Client: The target is a DUF5348 domain-containing protein from Bacillota: MKMEIVHEQLKRWGELVIRTEGGQTFELHLGDTTFDYEKRVFSFRASGAEFVIDGDCVESIEMHFSGVED

The starting antibody Fv is: VH: QVQLVQSGAEVKETGESLNISCKVSGNSSTNYWISWVRQMPGNGLEWMGRIFLAESITNYRPSFQGHVTISADKSTSTAYLQWRSLKASDTAMYYCARHGRPSGSDDDSSRVLLIWGQGTMVTVSS VL: EIVMTQSPLTLPVTPGAPASISCRSSQSLVYFKGRNLLDWYLQKPGQSPQLLIYLASKRASGVPDRFSGSGSGTDFTLKISRVEAEDVGVYYCMQNFRAYDFGQGTRLEIK

Predicted structure:
Amino acid sequence: MKMEIVHEQLKRWGELVIRTEGGQTFELHLGDTTFDYEKRVFSFRASGAEFVIDGDCVESIEMHFSGVED
Amino acid sequence: QVQLVQSGAEVKETGESLNISCKVSGNSSTNYWISWVRQMPGNGLEWMGRIFLAESITNYRPSFQGHVTISADKSTSTAYLQWRSLKASDTAMYYCARHGRPSGSDDDSSRVLLIWGQGTMVTVSS
Amino acid sequence: EIVMTQSPLTLPVTPGAPASISCRSSQSLVYFKGRNLLDWYLQKPGQSPQLLIYLASKRASGVPDRFSGSGSGTDFTLKISRVEAEDVGVYYCMQNFRAYDFGQGTRLEIK
């Protein structure tokens, strides 16, 4: 999916679980994830490392903070 | 150290508007969530909603959506809780709380209500 | 909404005795990588709530080691190995898996 969709959902929900096309899963947090639209990557820190992810390789997103109901 | 200082107690009448504040002092970062929590007299705690100070992004408990407005001024590190028209049932203690630092690590506390304000008592008479 | 049920609602304890508070959720709180998204808060008389335990079992900074949290999924327990007079107050569990829901609270009293 396009990086803009990932960023929009992160802004809406504050946190996401993403799955990349390569099968990796990550938890993203608003305020700890940086989006670079020129290079088409996003980056964050986890477990003592910094990750840089291809921004357009996210296959799915999962939104657990959804206390908003109908 | 980081402190959350809330505005003073309020005595209001039904139908009046109100804006109460929660100022974060001792830290310049705005990359934190601030939650509002209600405690009605003699009752437990109830989460109302939260705001991310840096971007003013809000999430509400559905029962509070449309009944209160959560806003922020990031230049002053202040969150606000606002009513357009108070009801007697709005009589309660209102707390703000700053969440832990966002992190992708196993000990992430970004959802945790880590630092609490002193509370603002709101009394609404009919 | 996740219903959080605490028991007991009132807990009279002799000073120096152990205490145990149960919290049950209406659905599993197990999140990404097996983390249990459950916190414990204490509200002492006349004070704001304060964090005791997060992620079911991690003690917050400054919290004495006589406090411990355990459990997984839907069943969680807060234990105090030896109750002190300063431990009087209302204990709340809170889920943060899907928004936030507090339990109804357990009032710990010295008898």
């Amino acid at each position: 999916m396009k990086m803009e969709i990932v960023h929009e959902q992160l802004k809406r929900w504050g946190e996401l679980v993403i799955r990349t096309e390569g099968g990796q899963t990550f938890e993203l947090h608003l305020g700890d994830t940086t989006f670079d639209y020129e290079k088409r990557v996003f980056s964050f820190r986890a477990s003592g490392a910094e990750f840089v992810i291809d921004g357009d390789c996210v296959e799915s997103i999962e939104m657990h903070f959804s206390g908003v109901e109908d | 150290q980081v402190q959350l200082v809330q505005s003073g107690a309020e005595v209001k009448e039904t139908g009046e508007s109100l804006n109460i504040s929660c100022k974060v002092s001792g830290n310049s970062s705005t990359n934190y969530w601030i939650s509002w929590v209600r405690q009605m007299p003699g009752n437990g705690l109830e989460w109302m909603g939260r705001i991310f100070l840096a971007e003013s992004i809000t999430n509400y408990r559905p029962s509070f959506q449309g009944h209160v407005t959560i806003s922020a001024d990031k230049s002053t590190s202040t969150a606000y809780l606002q009513w357009r028209s108070l009801k007697a049932s709005d009589t309660a203690m209102y707390y703000c709380a700053r969440h832990g630092r966002p992190s992708g690590s196993d000990d992430d506390s970004s959802r945790v209500l880590l630092i609490w304000g002193q509370g603002t008592m709101v009394t609404v008479s009919s | 909404e996740i219903v959080m049920t605490q028991s007991p609602l009132t807990l009279p304890v002799t000073p120096g005795a152990p205490a145990s508070i149960s919290c049950r959720s209406s659905q599993s709180l197990v999140y990404f990588k097996g983390r249990n998204l459950l916190d414990w808060y204490l509200q002492k008389p006349g004070q704001s709530p304060q964090l005791l335990i997060y992620l079911a079992s991690k003690r917050a900074s400054g919290v004495p080691d006589r406090f411990s949290g355990s459990g997984s999924g839907t069943d969680f327990t807060l234990k105090i190995s030896r109750v002190e007079a300063e431990d009087v107050g209302v204990y709340y569990c809170m889920q943060n898996f899907r928004a936030y829901d507090f339990g109804q609270g357990t009032r710990l009293e010295i008898k």

How does it sit?

Consultant: The structures and binding effects here, however plausible, are predictions rather than measurements. Numbering is sequential along each chain; HC and LC mark the binder's heavy and light chains, and unmarked residues are the target's. HC Arg50 and HC Arg111 form salt bridges with Glu15. Both chains surround Phe65, the third HC loop meets His29, and LC Tyr31 and LC Phe32 cover the strands around Val17 and Glu27.

Client: HC Arg50 also touches Trp13 and Phe65, HC Pro102 meets His29, and HC Asp108 lies near Glu27. Imagine HC R50H, P102H and D108I together. How does affinity compare?

Consultant: Predicted affinity is lower. HC His50 keeps only Phe65, and losing the Glu15 bridge probably outweighs relieving repulsion near Glu27.

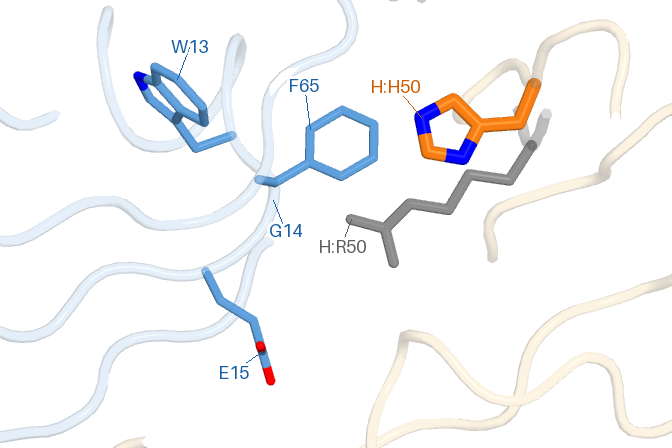
HC R50H near Trp13, Glu15 and Phe65, with the old side chain gray, the new orange and target residues blue. Throughout, dashed lines are the polar contacts of just the one model drawn; the text follows the consensus of the predictions, so the two can differ.

Client: HC Ile57 touches Lys11, HC Asn59 touches Arg12 and Phe65, and LC Arg35 pairs with Glu27. Are HC I57Q, HC N59R and LC R35W likely to hurt?

Consultant: Yes, that is the prediction. HC Gln57 gains backbone hydrogen bonds, but HC Arg59 trades Phe65 for Trp13, and LC Trp35 gives up a salt bridge, perhaps the greater cost.

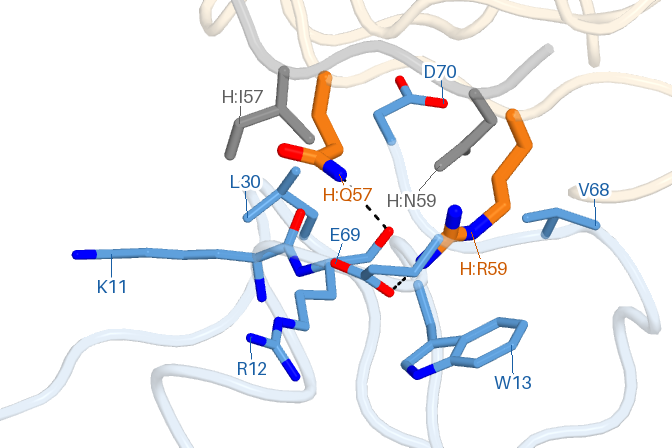
HC N59R and I57Q near Lys11, Arg12 and Trp13.

Client: HC Trp33 rests on Gly14, HC Ser110 hydrogen-bonds to His29, and LC Ala99 meets Phe65. Should I expect a boost from HC W33S, HC S110H and LC A99E?

Consultant: No, expect a steep decline, with no reliable placement. Removing a large ring and putting charge beside Phe65 are both plausible causes.

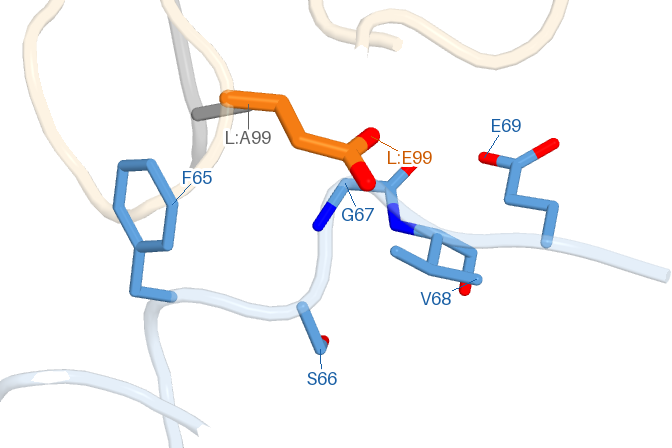
LC A99E near Phe65, overlaid on the parent's pose.

Client: LC Tyr31 touches Val17, Glu27 and His64, LC Tyr100 touches Phe65, and HC Ile57 meets Lys11. Do HC I57W, LC Y31R and LC Y100M tighten binding?

Consultant: No, predicted binding is weaker. HC Trp57 adds a backbone bond and LC Met100 keeps Phe65. LC Arg31 pairs with Glu27, but that may not repay the lost aromatic packing.

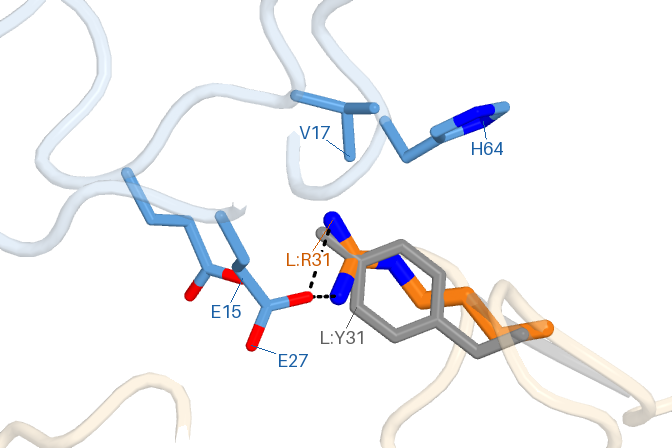
LC Y31R near Val17, Glu27 and His64.

Client: Imagine HC R50S, HC F52D and LC Y31M, replacing partners of Glu15, Leu30 and Glu27 respectively. How does that compare?

Consultant: Computed affinity is far lower, and the complex is unresolved. Giving up a positive charge and two rings probably removes too much support.

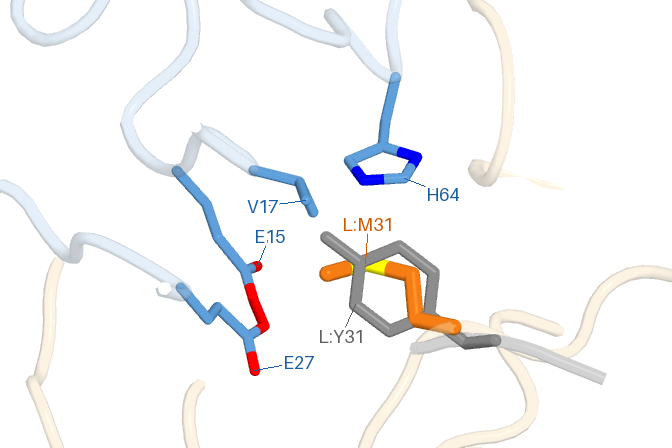
LC Y31M near Val17, Glu27 and His64.

Client: HC Phe52 covers Leu30 and Gly31, HC Glu55 grazes Lys11 and Leu30, and HC Pro102 meets His29. Would HC F52I, E55S and P102F hurt?

Consultant: Yes, badly, in the prediction. No dependable structure emerges, so contacts cannot explain why.

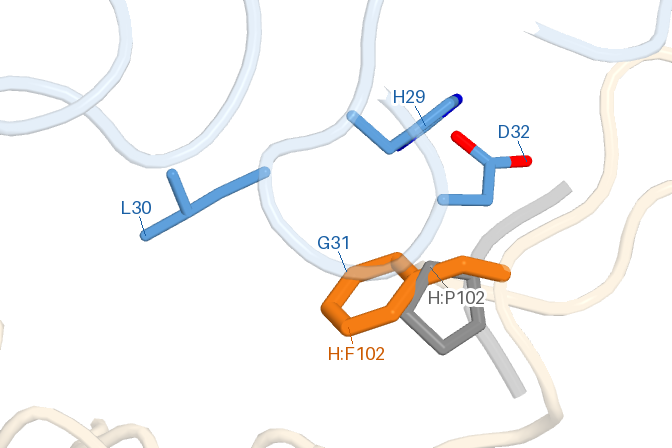
HC P102F near His29 and Asp32.

Client: At those same positions, should I expect a boost from HC F52V, E55L and P102I?

Consultant: Yes, a boost is predicted, and this becomes the parent. HC Val52 loses steady contact, HC Leu55 settles against Leu30, and HC Ile102 keeps His29. HC Ile57 and HC Asn59 shift to Trp13, while HC Arg111 gains a Glu27 bridge. Nonpolar packing at Leu30 may help, though no mutation is isolated.

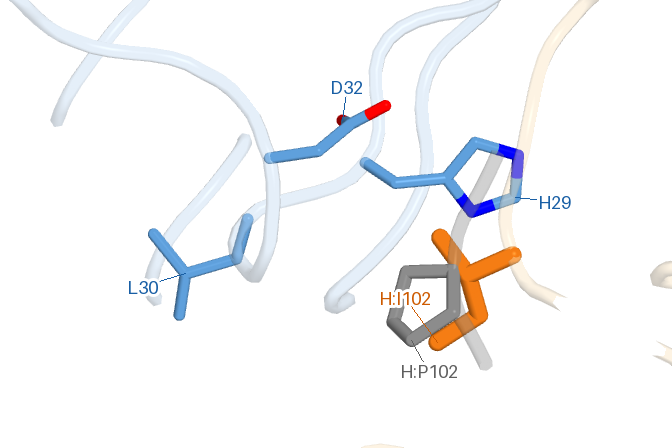
HC P102I near His29, Leu30 and Asp32.

Client: With HC R50K, L55W and I57F, replacing partners of Glu15, Leu30 and Trp13, does the variant bind more tightly than this new parent?

Consultant: No, modelled binding is far weaker, without a convincing fit. Lysine may not reproduce arginine's geometry, or the rings may crowd the loop.

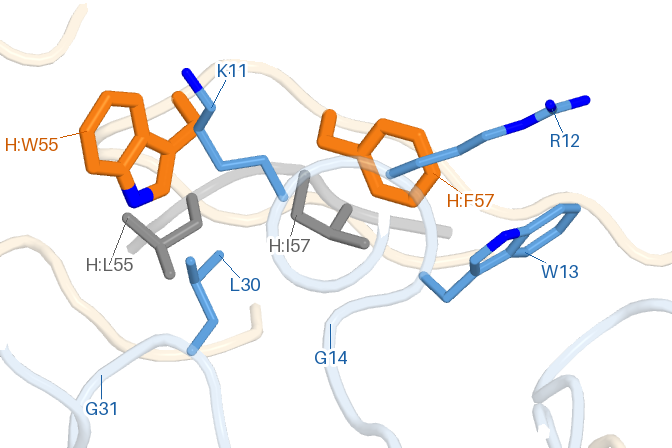
HC I57F and L55W near Trp13 and Leu30.

Client: HC Leu55 touches Leu30, HC Ser110 now skims Glu27 and His29, and LC Ala99 bonds to the His64 backbone. How would HC L55E, HC S110P and LC A99P compare?

Consultant: Expected affinity is much lower, and placement is uncertain. Proline cannot donate a backbone hydrogen bond and may distort either loop.

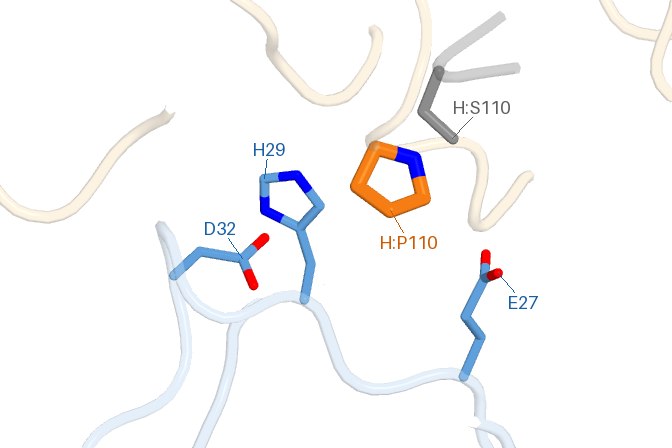
HC S110P near Glu27 and His29.

Client: LC Tyr31 holds Val17 and Glu27, while HC Ser110 only brushes His29, as LC Arg98 does His64. Would HC S110T, LC Y31W and LC R98Q hurt?

Consultant: Yes, a large loss is predicted, with no settled arrangement. Losing the tyrosine's hydrogen bond to Glu27 may contribute.

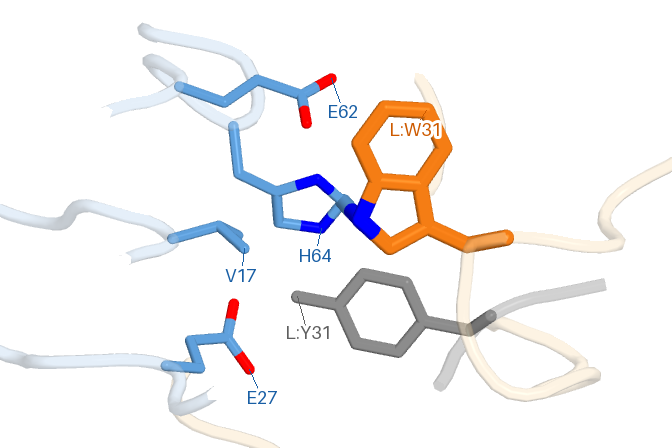
LC Y31W near Val17, Glu27 and His64.

Client: HC Arg50 holds Glu15, HC Leu55 meets Leu30, and HC Thr58 has no lasting contact. Should HC R50N, L55F and T58L boost binding?

Consultant: No, expect a sharp decline. New contacts are unclear, but neutral asparagine cannot keep the Glu15 salt bridge, a likely cost.

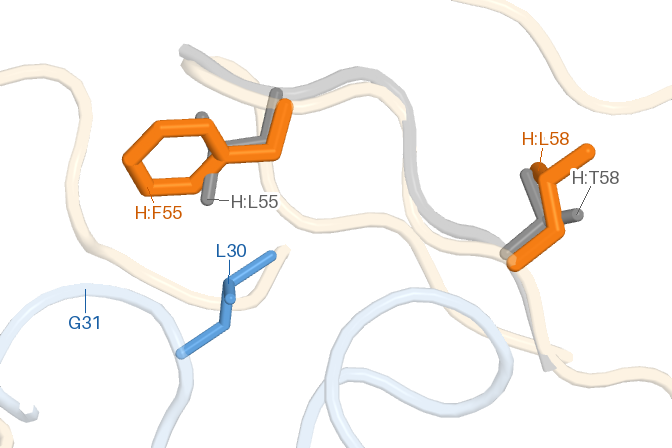
HC L55F and T58L with Leu30 and Gly31, overlaid on the parent's pose.

Client: HC Arg111 engages Glu15, Glu27, His64 and Phe65, whereas HC Gly104 and HC Ser110 hardly reach the target. Do HC G104I, S110A and R111Y tighten binding?

Consultant: No, predicted binding is much weaker, with no trustworthy pose. Removing the charge between two glutamates is my main suspect.

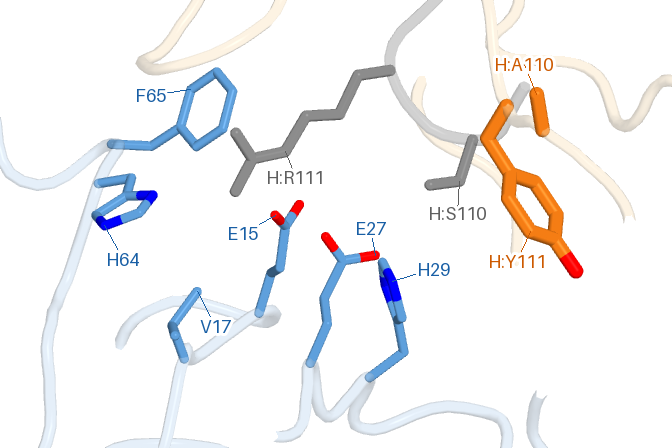
HC R111Y and S110A near Glu15, Glu27 and His29, overlaid on the parent's pose.

Client: HC Ile57 and HC Asn59 contact Trp13, and HC Asp106 grazes Ser47. Imagine a step with HC I57V, N59D and D106N. What happens to affinity?

Consultant: It is predicted to fall steeply, leaving the geometry in doubt. Aspartate lacks asparagine's donor group, which could break the bond to Trp13's backbone.

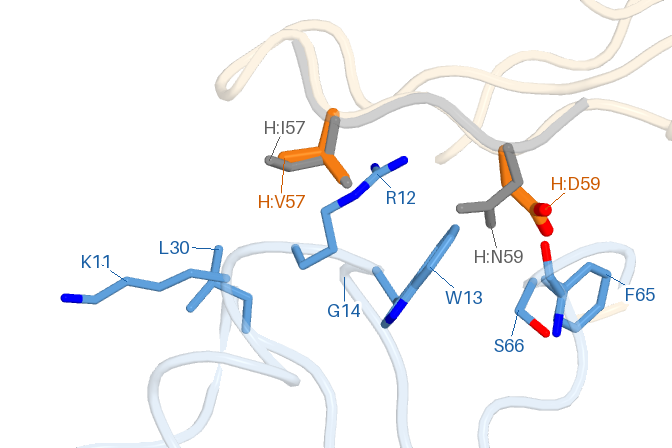
HC I57V and N59D near Trp13 and Phe65, overlaid on the parent's pose.

Client: HC Asn31 brushes Gly31, HC Arg111 bridges both glutamates, and LC Phe32 covers Thr25 through Glu27. Would HC N31M, HC R111K and LC F32I hurt?

Consultant: Yes, a loss is expected. HC Met31 packs against Gly31, and LC Ile32 keeps the same partners. HC Lys111 retains both bridges but loses His64 and Phe65, suggesting that charge alone is insufficient.

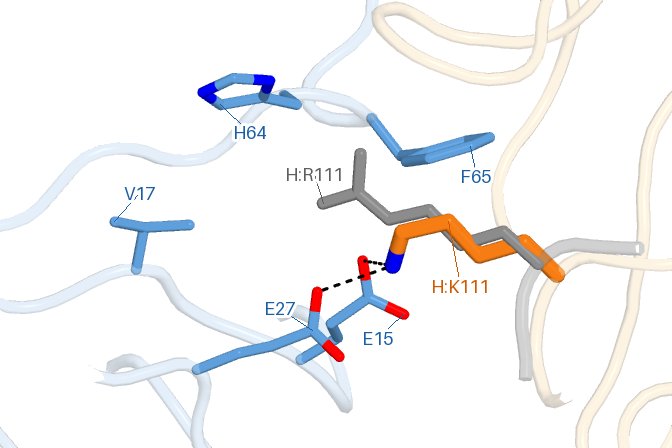
HC R111K near Glu15, Glu27, His64 and Phe65.

Client: HC Arg50 holds Glu15 and Phe65, HC Leu55 rests on Leu30, and LC Lys33 hydrogen-bonds to Ser47. Should I expect a boost from HC R50L, HC L55I and LC K33T?

Consultant: No, expect a large decline, with no clear binding position. Nonpolar leucine cannot pair with Glu15, a likely cost, since every step replacing HC Arg50 is predicted to weaken binding.

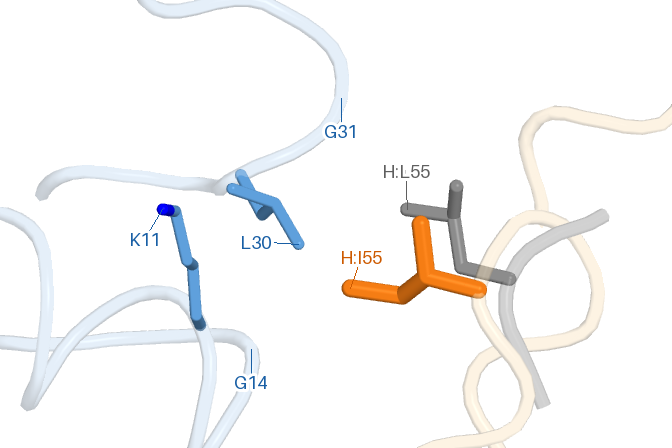
HC L55I near Lys11, Leu30 and Gly31, overlaid on the parent's pose.

Client: With HC L55H, I57V and I102Y, replacing partners of Leu30, Trp13 and His29, does the variant bind more tightly than the parent?

Consultant: Yes, tighter binding is predicted, and these mutations are kept. All three target contacts remain, while HC His55 hydrogen-bonds to Leu30's backbone and HC Tyr102 to Glu27's. HC Asn31 and HC Arg101 engage Asp32, although HC Arg111 loses its Glu27 bridge. Adding hydrogen bonds while preserving packing probably explains the joint gain.

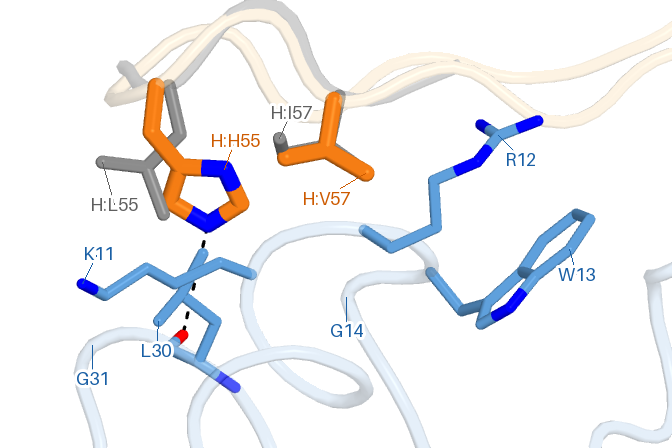
HC I57V and L55H near Trp13 and Leu30.

Client: Which design is best overall?

Consultant: The one carrying HC F52V, E55H, I57V and P102Y. It is predicted to bind far better than the start, with moderate confidence in its interface: VH: QVQLVQSGAEVKETGESLNISCKVSGNSSTNYWISWVRQMPGNGLEWMGRIVLAHSVTNYRPSFQGHVTISADKSTSTAYLQWRSLKASDTAMYYCARHGRYSGSDDDSSRVLLIWGQGTMVTVSS VL: EIVMTQSPLTLPVTPGAPASISCRSSQSLVYFKGRNLLDWYLQKPGQSPQLLIYLASKRASGVPDRFSGSGSGTDFTLKISRVEAEDVGVYYCMQNFRAYDFGQGTRLEIK

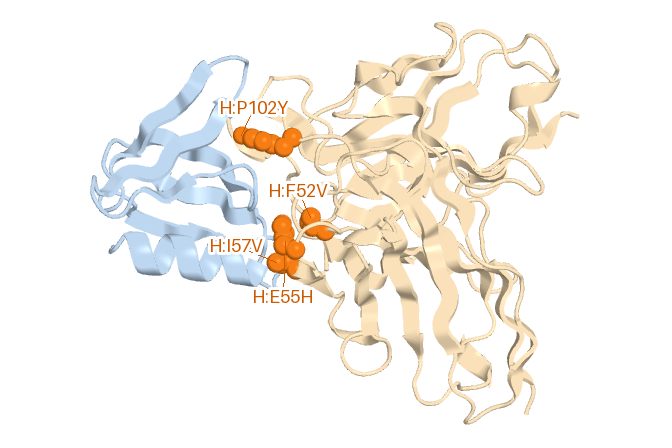
The final complex, with the target pale blue, the binder pale orange and changed side chains as orange spheres.

Client: What does this target want from a binder?

Consultant: The predictions favor arginines at HC 50 and HC 111, pairing with Glu15 while packing against Phe65. They favor keeping HC Asn59 by Trp13's backbone, LC Tyr31 across Val17 and Glu27, and small LC Ala99 beside His64 and Phe65. At HC 55 and HC 102, they prefer side chains that both pack and hydrogen-bond to backbone, with compact valines at HC 52 and HC 57.

They argue against replacing either arginine, even with lysine, putting acids at HC 59 or LC 99, introducing proline at HC 110 or LC 99, or placing bulky nonpolar rings at HC 55. Every step combines mutations, so each single-position preference remains an inference.